An antibody Fv against 4-coumarate--CoA ligase

The chemical problem at this site on 4-coumarate--CoA ligase is its mixed character. Lysine and arginine lie among acidic residues, nonpolar side chains and exposed backbone, and a binder that buries these groups must make up for the water it displaces. Every structure and binding outcome here comes from computational prediction, not measurement.

The target sequence is: MVVISHVGAPAELEALLLTHPEIADAAVIPFPDREVGQYPMAYIVRKGGSRLSETGVMEFVAKRVAPYKRIRKVAFVSAIPKNPSGKILRKDLIKLATSKL

The starting Fv is: VH: EVQLQESGPSLVKPSQTLSLTCSVTGDSITQYGWSWIRKFPGNKLEYMGYIDPKGVAGYHPSLKSRISITRDTSKNQYYLQLNSVTTEDTATYYCASGARDVWGAGTTVTVSS VL: DIVLTQSPATLSVTPGDSVSLSCRASQSVSNNLHWYQQKSHESPRLLIKYASTLVSGIPSRFSGSGSGTDFTLSINSVETEDFGMYFCQQSFGNPETFGGGTKLEIK

Predicted starting complex, target first:
């Protein structure tokens, strides 16, 4: 059986998320799935005072991308882990996401 | 407020190409993605494909060989073209926003000789 | 493809009854499950998005619950305008898929 996986660049989705007025920072990671292989999951830092919900993030993206790029999971965090050069530490986020399975 | 309206023929002969137009009012079609969905006799709904804000289309795998979705941003319209139709393509065709919160009224297309 | 199985196929009720409609997915769709109403000669109308979020303008007698594979649409005190078809739809996998529908009809 051929597994269809999302291979799009996380940076494209991160850039889109940052256009949202209530999002201060964002990181997108691949999350494993038996049927699809992987799908986009977002870690979101909300701006102070924001009431933006998981559904709000998902719908914002769903209206603006092809269906296979839709974000299927959201987690809100206080900060996105980055190295000193500002690069997102995706392996740390992937470990965090999969450890909660 | 965004509104969608389908237009096109109500009768198409087998082996011909079905061509439908979705006219969008209330916002620019470049702001969102848009889709085509059809409902067969017997109430079966099928997602057919989409066109994204950049004009890139994608299709249901079962239709990929004969479907095309395009747009004309100057007319604020997007289009469905389905080649080589058979009687099994008889359905009500809907255009809908990418999140499915806005639907057109639907247009019934019968494929018959 | 992710298969959505709706049950029952037909539900016959008297106005004022409270009802629950079931949608079961062949694999987890997390909360990416949406509910639509379609009356005769109308287009589908989104009622519930992301399993439980009521769409603005939809009466509060409608509610949704569930996550993963088992989802429920509830209608508290059915009104005469509620009769029609109800569909679930998943936006987790590609392609998106719809359930076969539940017909809500007057008893």
């Amino acid at each position: 059986m051929v597994v269809i996986s999302h291979v799009g660049a996380p940076a494209e989705l991160e850039a889109l998320l940052l256009t949202h007025p209530e999002i201060a920072d964002a990181a997108v990671i691949p999350f494993p799935d038996r049927e699809v292989g992987q799908y986009p999951m977002a870690y979101i830092v909300r701006k102070g005072g924001s009431r933006l919900s998981e559904t709000g993030v998902m719908e914002f993206v769903a209206k603006r991308v092809a269906p296979y790029k839709r974000i299927r999971k959201v987690a809100f965090v206080s900060a996105i882990p980055k190295n000193p050069s500002g690069k997102i530490l995706r392996k740390d986020l992937i470990k965090l996401a999969t450890s909660k399975l | 407020e965004v509104q969608l309206q389908e237009s096109g023929p109500s009768l198409v002969k087998p082996s011909q190409t079905l061509s439908l137009t979705c006219s969008v009012t209330g916002d620019s079609i470049t702001q969102y993605g848009w889709s085509w969905i059809r409902k067969f006799p017997g109430n079966k709904l099928e997602y057919m494909g989409y066109i994204d804000p950049k004009g890139v289309a994608g299709y249901h795998p079962s239709l990929k060989s004969r479907i095309s979705i395009t747009r004309d941003t100057s007319k604020n319209q997007y289009y469905l073209q389905l080649n080589s139709v058979t009687t099994e393509d008889t359905a009500t065709y809907y255009c809908a926003s990418g999140a499915r919160d806005v639907w057109g009224a639907g247009t019934t297309v019968t494929v018959s000789s | 493809d992710i298969v959505l199985t709706q049950s029952p196929a037909t539900l016959s009720v008297t106005p004022g009854d409270s009802v629950s409609l079931s949608c079961r997915a062949s694999q987890s769709v997390s909360n990416n499950l949406h509910w639509y109403q379609q009356k005769s000669h109308e287009s589908p109308r989104l009622l519930i998005k992301y399993a439980s979020t009521l769409v603005s303008g939809i009466p509060s007698r409608f509610s949704g619950s569930g996550s993963g594979t088992d989802f429920t649409l509830s209608i508290n005190s059915v009104e005469t305008e509620d009769f029609g078809m109800y569909f679930c739809q998943q936006s987790f996998g590609n392609p998106e898929t719809f359930g076969g529908g539940t017909k809500l009809e007057i008893k």

Numbering runs sequentially along each chain, not by an antibody convention. At the outset, the heavy chain meets the target's K63 to P67 stretch and reaches E12, while the light chain covers target T55 to E59, R70, R72 and the region around E35. Each trial modifies the working design, the best so far, and is compared with it.

1. If light-chain N31W goes ahead, the working design is predicted to remain by far the better binder. The original asparagine only grazes target E54 and M58. With tryptophan, no reliable binding arrangement emerges, so there are no new contacts to read. A large indole may simply not fit at this edge.

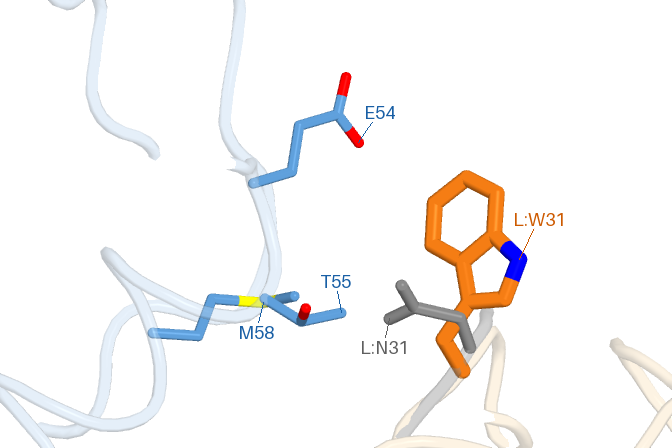
Light-chain N31W near target E54, T55 and M58, with the old side chain in gray, the new one in orange and target residues in blue. Dashes in these pictures mark polar contacts in a single prediction; the description keeps to bonds found in a majority of the models.

2. Compared with the working design, the binder carrying light-chain N32Q and N94P shows a predicted gain in affinity. N32 hydrogen-bonds to the backbone of target R72, whereas the longer Q32 rests against that residue. Position 94 shifts from brushing target P67 and Y68 to brushing R72, and the backbone hydrogen bond to target R70 passes from light-chain S91 to heavy-chain G98. Proline may steady the loop, but neither replacement can take sole credit. Both are carried forward.

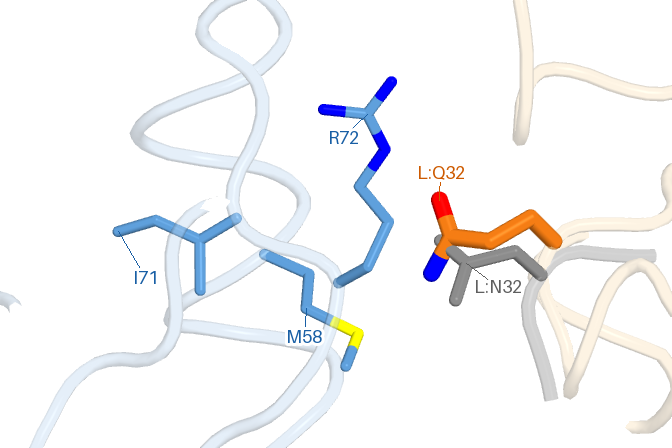
Light-chain N32Q with target M58, I71 and R72.

3. Here is the binder carrying heavy-chain G33T, which is predicted to outperform the working design. Glycine makes a backbone-to-backbone hydrogen bond with target K63. Threonine keeps it and adds a bond to the backbone of target V65. A short side chain with a hydroxyl seems well suited to this exposed main chain, and T33 joins the working design.

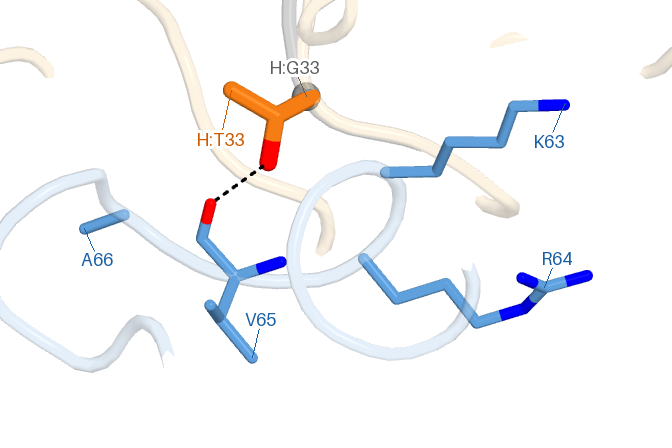
Heavy-chain G33T beside target K63, R64, V65 and A66.

4. With heavy-chain A99G and light-chain F92Y, predicted engagement of the target wanes. A99 lies against target K63, which glycine hardly reaches. Y92 keeps the phenylalanine's contacts with target R72 and hydrogen-bonds to target D33, but gives up V36 and Y39. Both replacements shed nonpolar contact, which the new bond apparently cannot repay. Neither is kept.

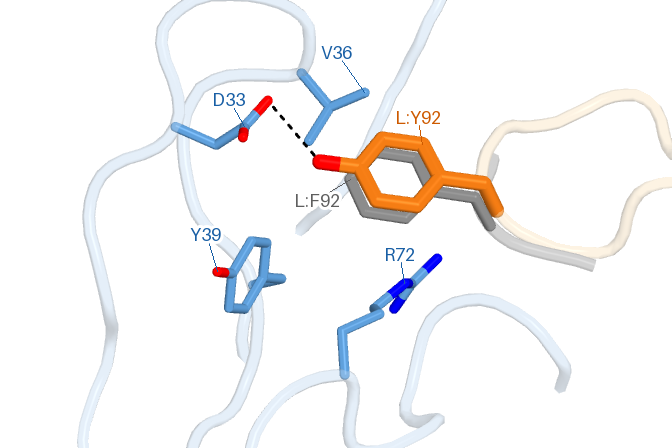
Light-chain F92Y among target D33, V36, Y39 and R72.

5. Swap in heavy-chain T33L and light-chain P94N, and the Fv ends up a weaker binder in the prediction. Leucine holds the backbone bond to target K63 and touches A66, but has no hydroxyl for V65. N94 makes only glancing contacts where proline now sits against target Y68. Either loss could matter, and the working design stays.

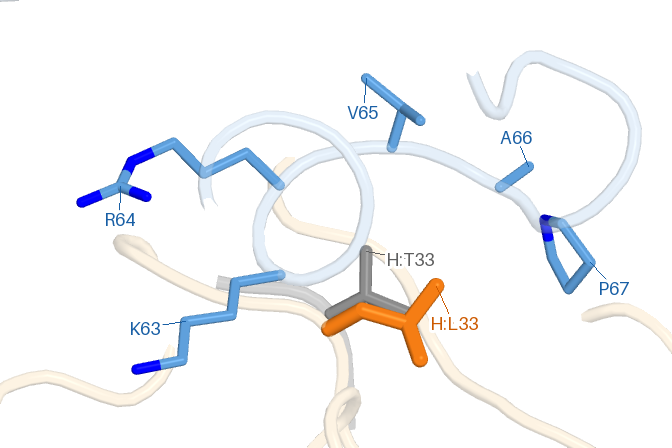
Heavy-chain T33L along target K63 to P67.

6. The model's verdict on light-chain P94L and E96Y is severely impaired binding. In the working design, P94 leans on target Y68 and E96 forms a salt bridge with target R70. The variant finds no dependable placement. Leaving the arginine without its acidic partner is a plausible cause, though the two replacements are not separated here.

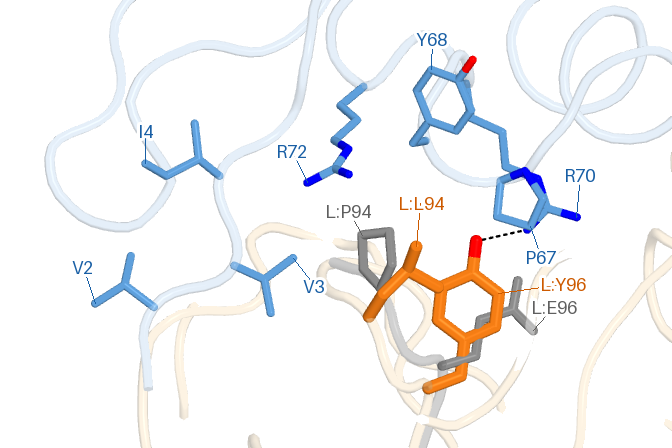
Light-chain P94L and E96Y with target residues including P67, Y68, R70 and R72.

7. If heavy-chain G98H and light-chain S30E go ahead, the working design is expected to stay far ahead. Histidine replaces the glycine's backbone bond to target R70 with its own hydrogen bond and contacts at R70 and P67. However, E30 puts negative charge near target D33, where serine merely skims R72. Light-chain Q32 also loses target R72, and light-chain F92 loses V36 and Y39. Repulsion, crowding or both may be responsible.

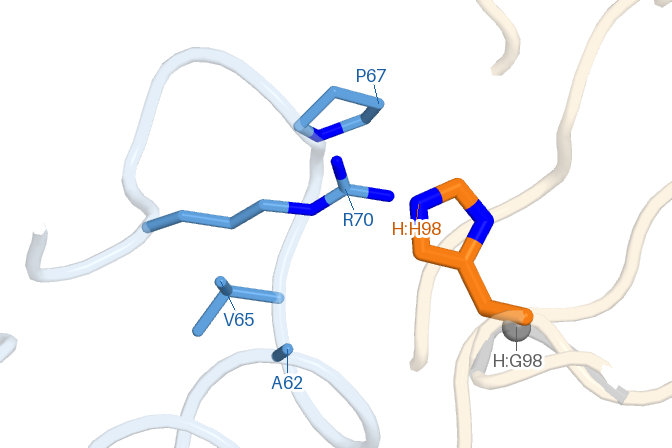
Heavy-chain G98H with target A62, V65, P67 and R70.

8. Compared with the working design, the binder carrying light-chain P94W shows essentially no change in predicted affinity. Tryptophan rests on target P67 instead of Y68, and light-chain F92 picks up target D33. This looks like an even trade, suggesting that position 94 has room for a large ring. Proline stays.

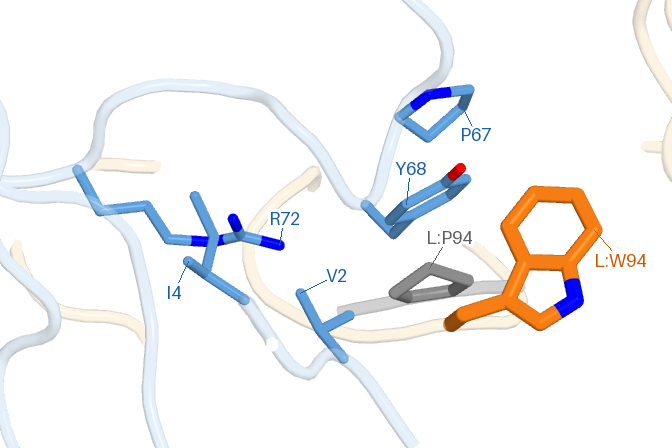
Light-chain P94W near target V2, I4, P67, Y68 and R72.

9. Next is the binder carrying heavy-chain R100K and light-chain Y50L, which underperforms the working design in modelled binding. Lysine, like arginine, leaves a positive charge close to target R70. Leucine still covers target T55, M58 and E59, but lacks the tyrosine's hydrogen bond to the E59 backbone. That missing bond is a reasonable suspect, although the pairing prevents a firm assignment.

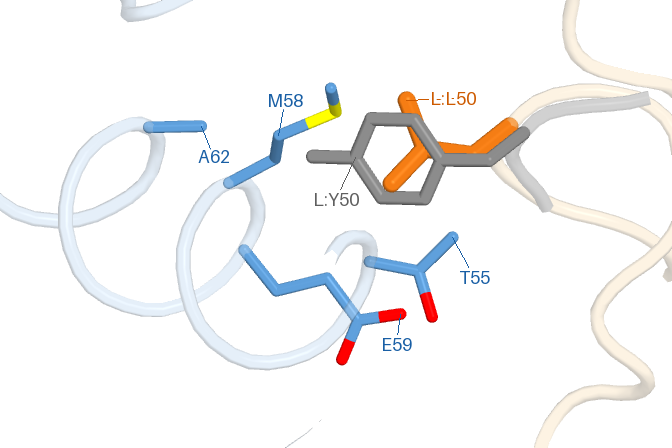
Light-chain Y50L against target T55, M58, E59 and A62.

10. With heavy-chain P53Q and light-chain Y50L, predicted engagement falls away sharply. P53 normally sits against target R64, and light-chain Y50 against the helix bearing E59, but this variant has no trustworthy docked structure. The drop exceeds that in trial 9, which shares the leucine, hinting that losing the proline carries its own cost.

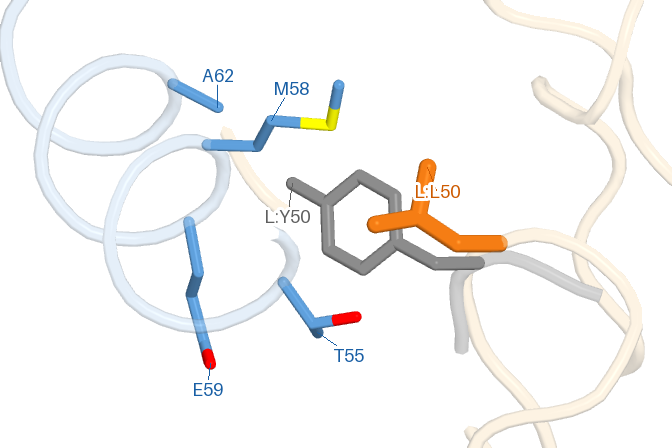
Light-chain Y50L, paired here with heavy-chain P53Q, beside target T55, M58, E59 and A62.

11. Swap in light-chain E96W, and the result is a much weaker predicted binder. Tryptophan cannot reproduce the glutamate's salt bridge to target R70, and the modelled complex becomes too uncertain to interpret. Together with trial 6, this suggests that an aromatic ring is a poor substitute for a compact acid here, through lost charge, added bulk or both.

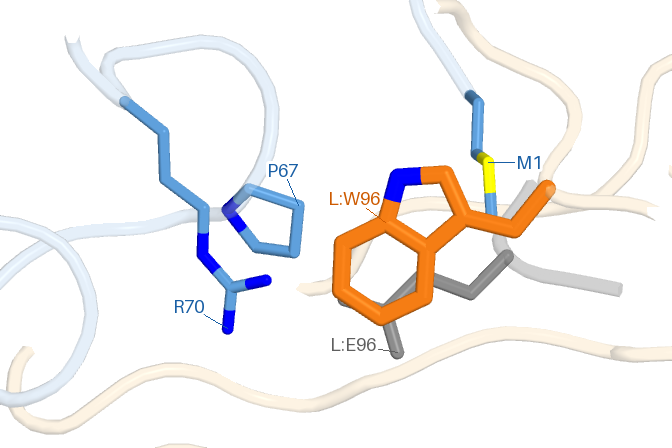
Light-chain E96W near target M1, P67 and R70.

12. For heavy-chain T33I and A99P, the model returns impaired binding. Isoleucine keeps the backbone bond to target K63 and presses against K63, A66 and P67, but drops the bond to V65. P99 touches K63 as alanine does, while neighbouring heavy-chain G98 loses its backbone bond to target R70. As in trial 5, nonpolar contact seems not to replace the hydroxyl, though again a second replacement clouds the reading.

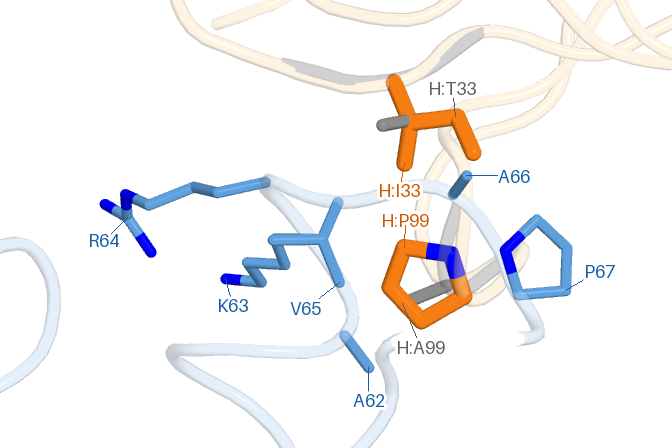
Heavy-chain T33I and A99P along target A62 to P67.

13. If heavy-chain K54Y goes ahead, the working design is predicted to be much the better binder. The lysine forms a salt bridge with target E12, despite also lying near target K69. With tyrosine, the Fv cannot be placed with any assurance. I infer that the charge pair is worth more than relief from the nearby like charge.

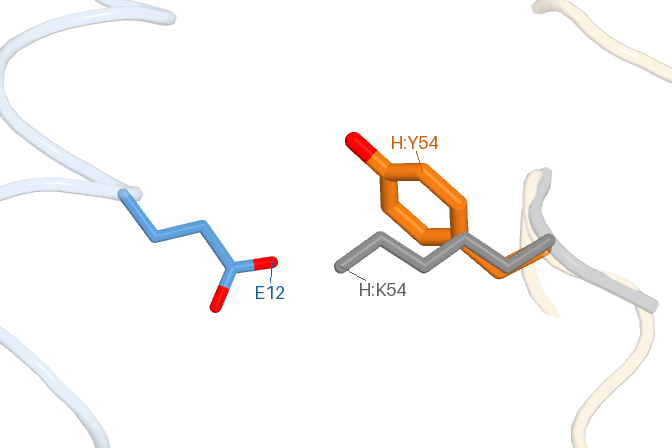
Heavy-chain K54Y near target E12, with the variant laid onto the earlier design's pose.

14. Compared with the working design, the binder carrying light-chain F92E and G93L shows a loss of predicted affinity. Glutamate retains the backbone bond to target R72 and adds a salt bridge, but surrenders the ring's contacts with V36 and Y39. L93 reaches target V36, where glycine only brushes R72, and light-chain Q32 slips off R72. As in trial 4, a polar gain may not compensate for the phenylalanine's fit.

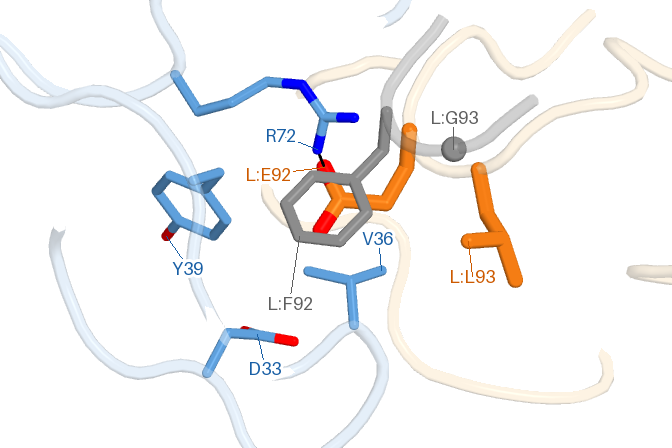
Light-chain F92E and G93L with target D33, V36, Y39 and R72.

15. Now comes the binder carrying heavy-chain P53Y, which falls far short of the working design in predicted binding. Proline simply rests on target R64. Tyrosine touches R64 and V65, hydrogen-bonds to target E12 and makes a backbone bond with R64. These richer contacts do not explain the result. Proline may help shape the loop, which would also fit trial 10.

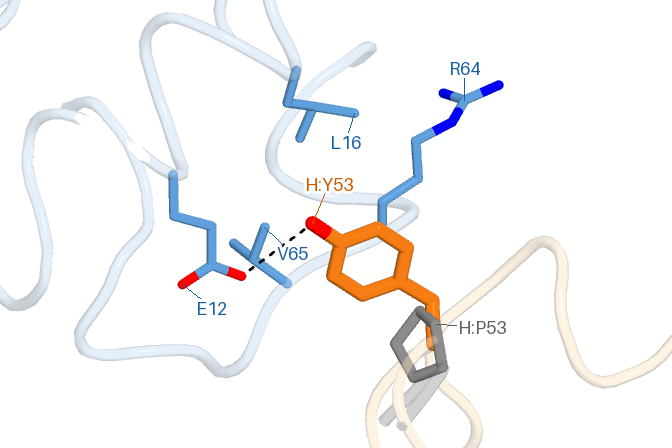
Heavy-chain P53Y with target E12, L16, R64 and V65.

16. With heavy-chain R100F and light-chain E96D, predicted engagement intensifies. F100 makes no lasting target contact, but removes the positive charge beside target R70, while the shorter D96 preserves the salt bridge to that arginine. Light-chain S91 regains its backbone bond to R70, and light-chain F92 and P94 add target D33 and P67, respectively. Less repulsion and a closer fit are both plausible, and cannot be separated. Both replacements enter the working design.

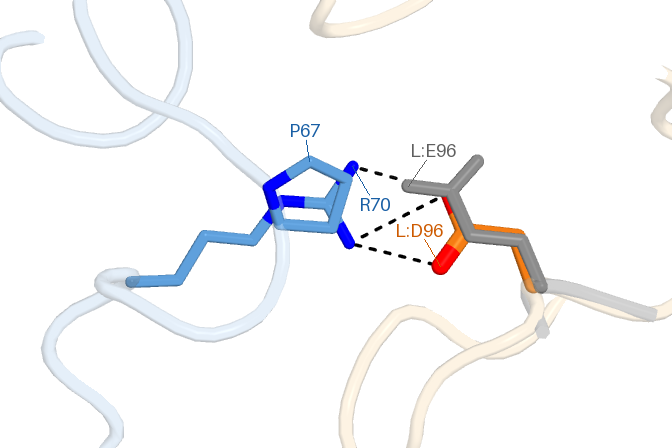
Light-chain E96D with target P67 and R70.

17. Swap in heavy-chain Y50R, and the Fv is expected to bind far more weakly. Arginine contacts target A66 and P67 just as tyrosine does, but heavy-chain T33 loses its close fit against target V65, and heavy-chain K54 comes near target K69. A flexible cation probably suits this nonpolar patch, flanked by basic residues, less well than a flat ring.

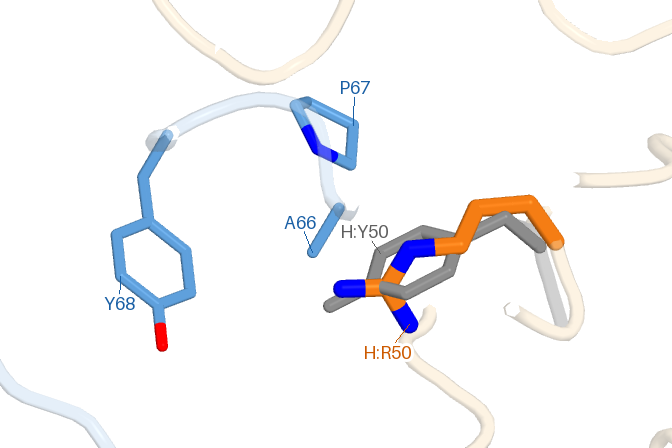
Heavy-chain Y50R against target A66, P67 and Y68.

18. For heavy-chain Y32F, the model reports essentially unaltered binding. Both rings lie against target K63 and R64, whose long side chains offer nonpolar surface as well as charge. The hydroxyl therefore appears dispensable, and the working design keeps tyrosine.

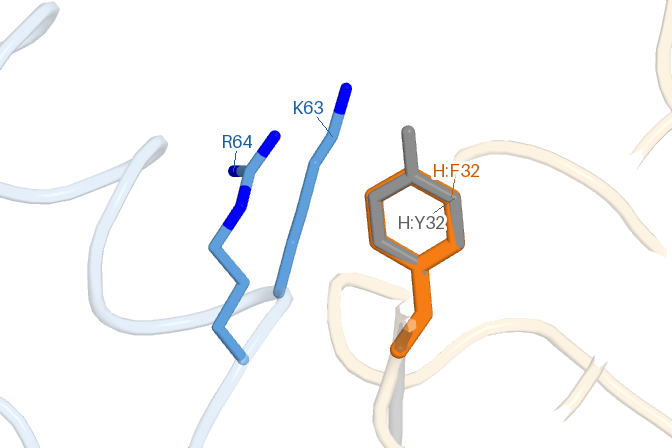
Heavy-chain Y32F beside target K63 and R64.

The best design overall comes from trial 16, and carries heavy-chain G33T and R100F with light-chain N32Q, N94P and E96D. It is predicted to bind far better than the starting Fv, with a confidently modelled interface.

Its sequence is: VH: EVQLQESGPSLVKPSQTLSLTCSVTGDSITQYTWSWIRKFPGNKLEYMGYIDPKGVAGYHPSLKSRISITRDTSKNQYYLQLNSVTTEDTATYYCASGAFDVWGAGTTVTVSS VL: DIVLTQSPATLSVTPGDSVSLSCRASQSVSNQLHWYQQKSHESPRLLIKYASTLVSGIPSRFSGSGSGTDFTLSINSVETEDFGMYFCQQSFGPPDTFGGGTKLEIK

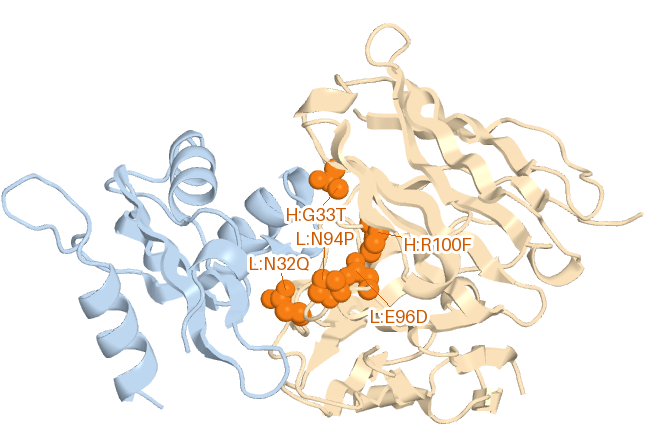
The whole final complex, with the target in pale blue, the binder in pale orange and side chains that differ from the start as orange spheres.

So what does this target want? On the heavy chain, the predictions favor threonine at 33 to hydrogen-bond with the target's backbone, tyrosine or phenylalanine at 32 against target K63 and R64, and tyrosine at 50 over target A66 and P67. They also favor proline at 53 and lysine at 54, facing target R64 and E12.

On the light chain, they favor an acid at 96 for target R70, with aspartate and an uncharged heavy-chain 100 the best pairing tried. With less certainty, because the evidence comes from paired replacements, they favor phenylalanine at 92 against target V36, Y39 and R72, glutamine at 32 against R72, and tyrosine at 50 along the E59 helix. Position 94 accepts proline or tryptophan. The untested salt bridges from light-chain K49 to target E59 and heavy-chain D101 to target K63 are present in both the starting and final designs.

The predictions argue against aromatic replacements at light-chain 31 and 96 or heavy-chain 53 and 54, and against arginine at heavy-chain 50. They also suggest caution with like charges near target R70 or D33. Above all, they favor keeping charges paired and the existing fit intact over simply adding contacts.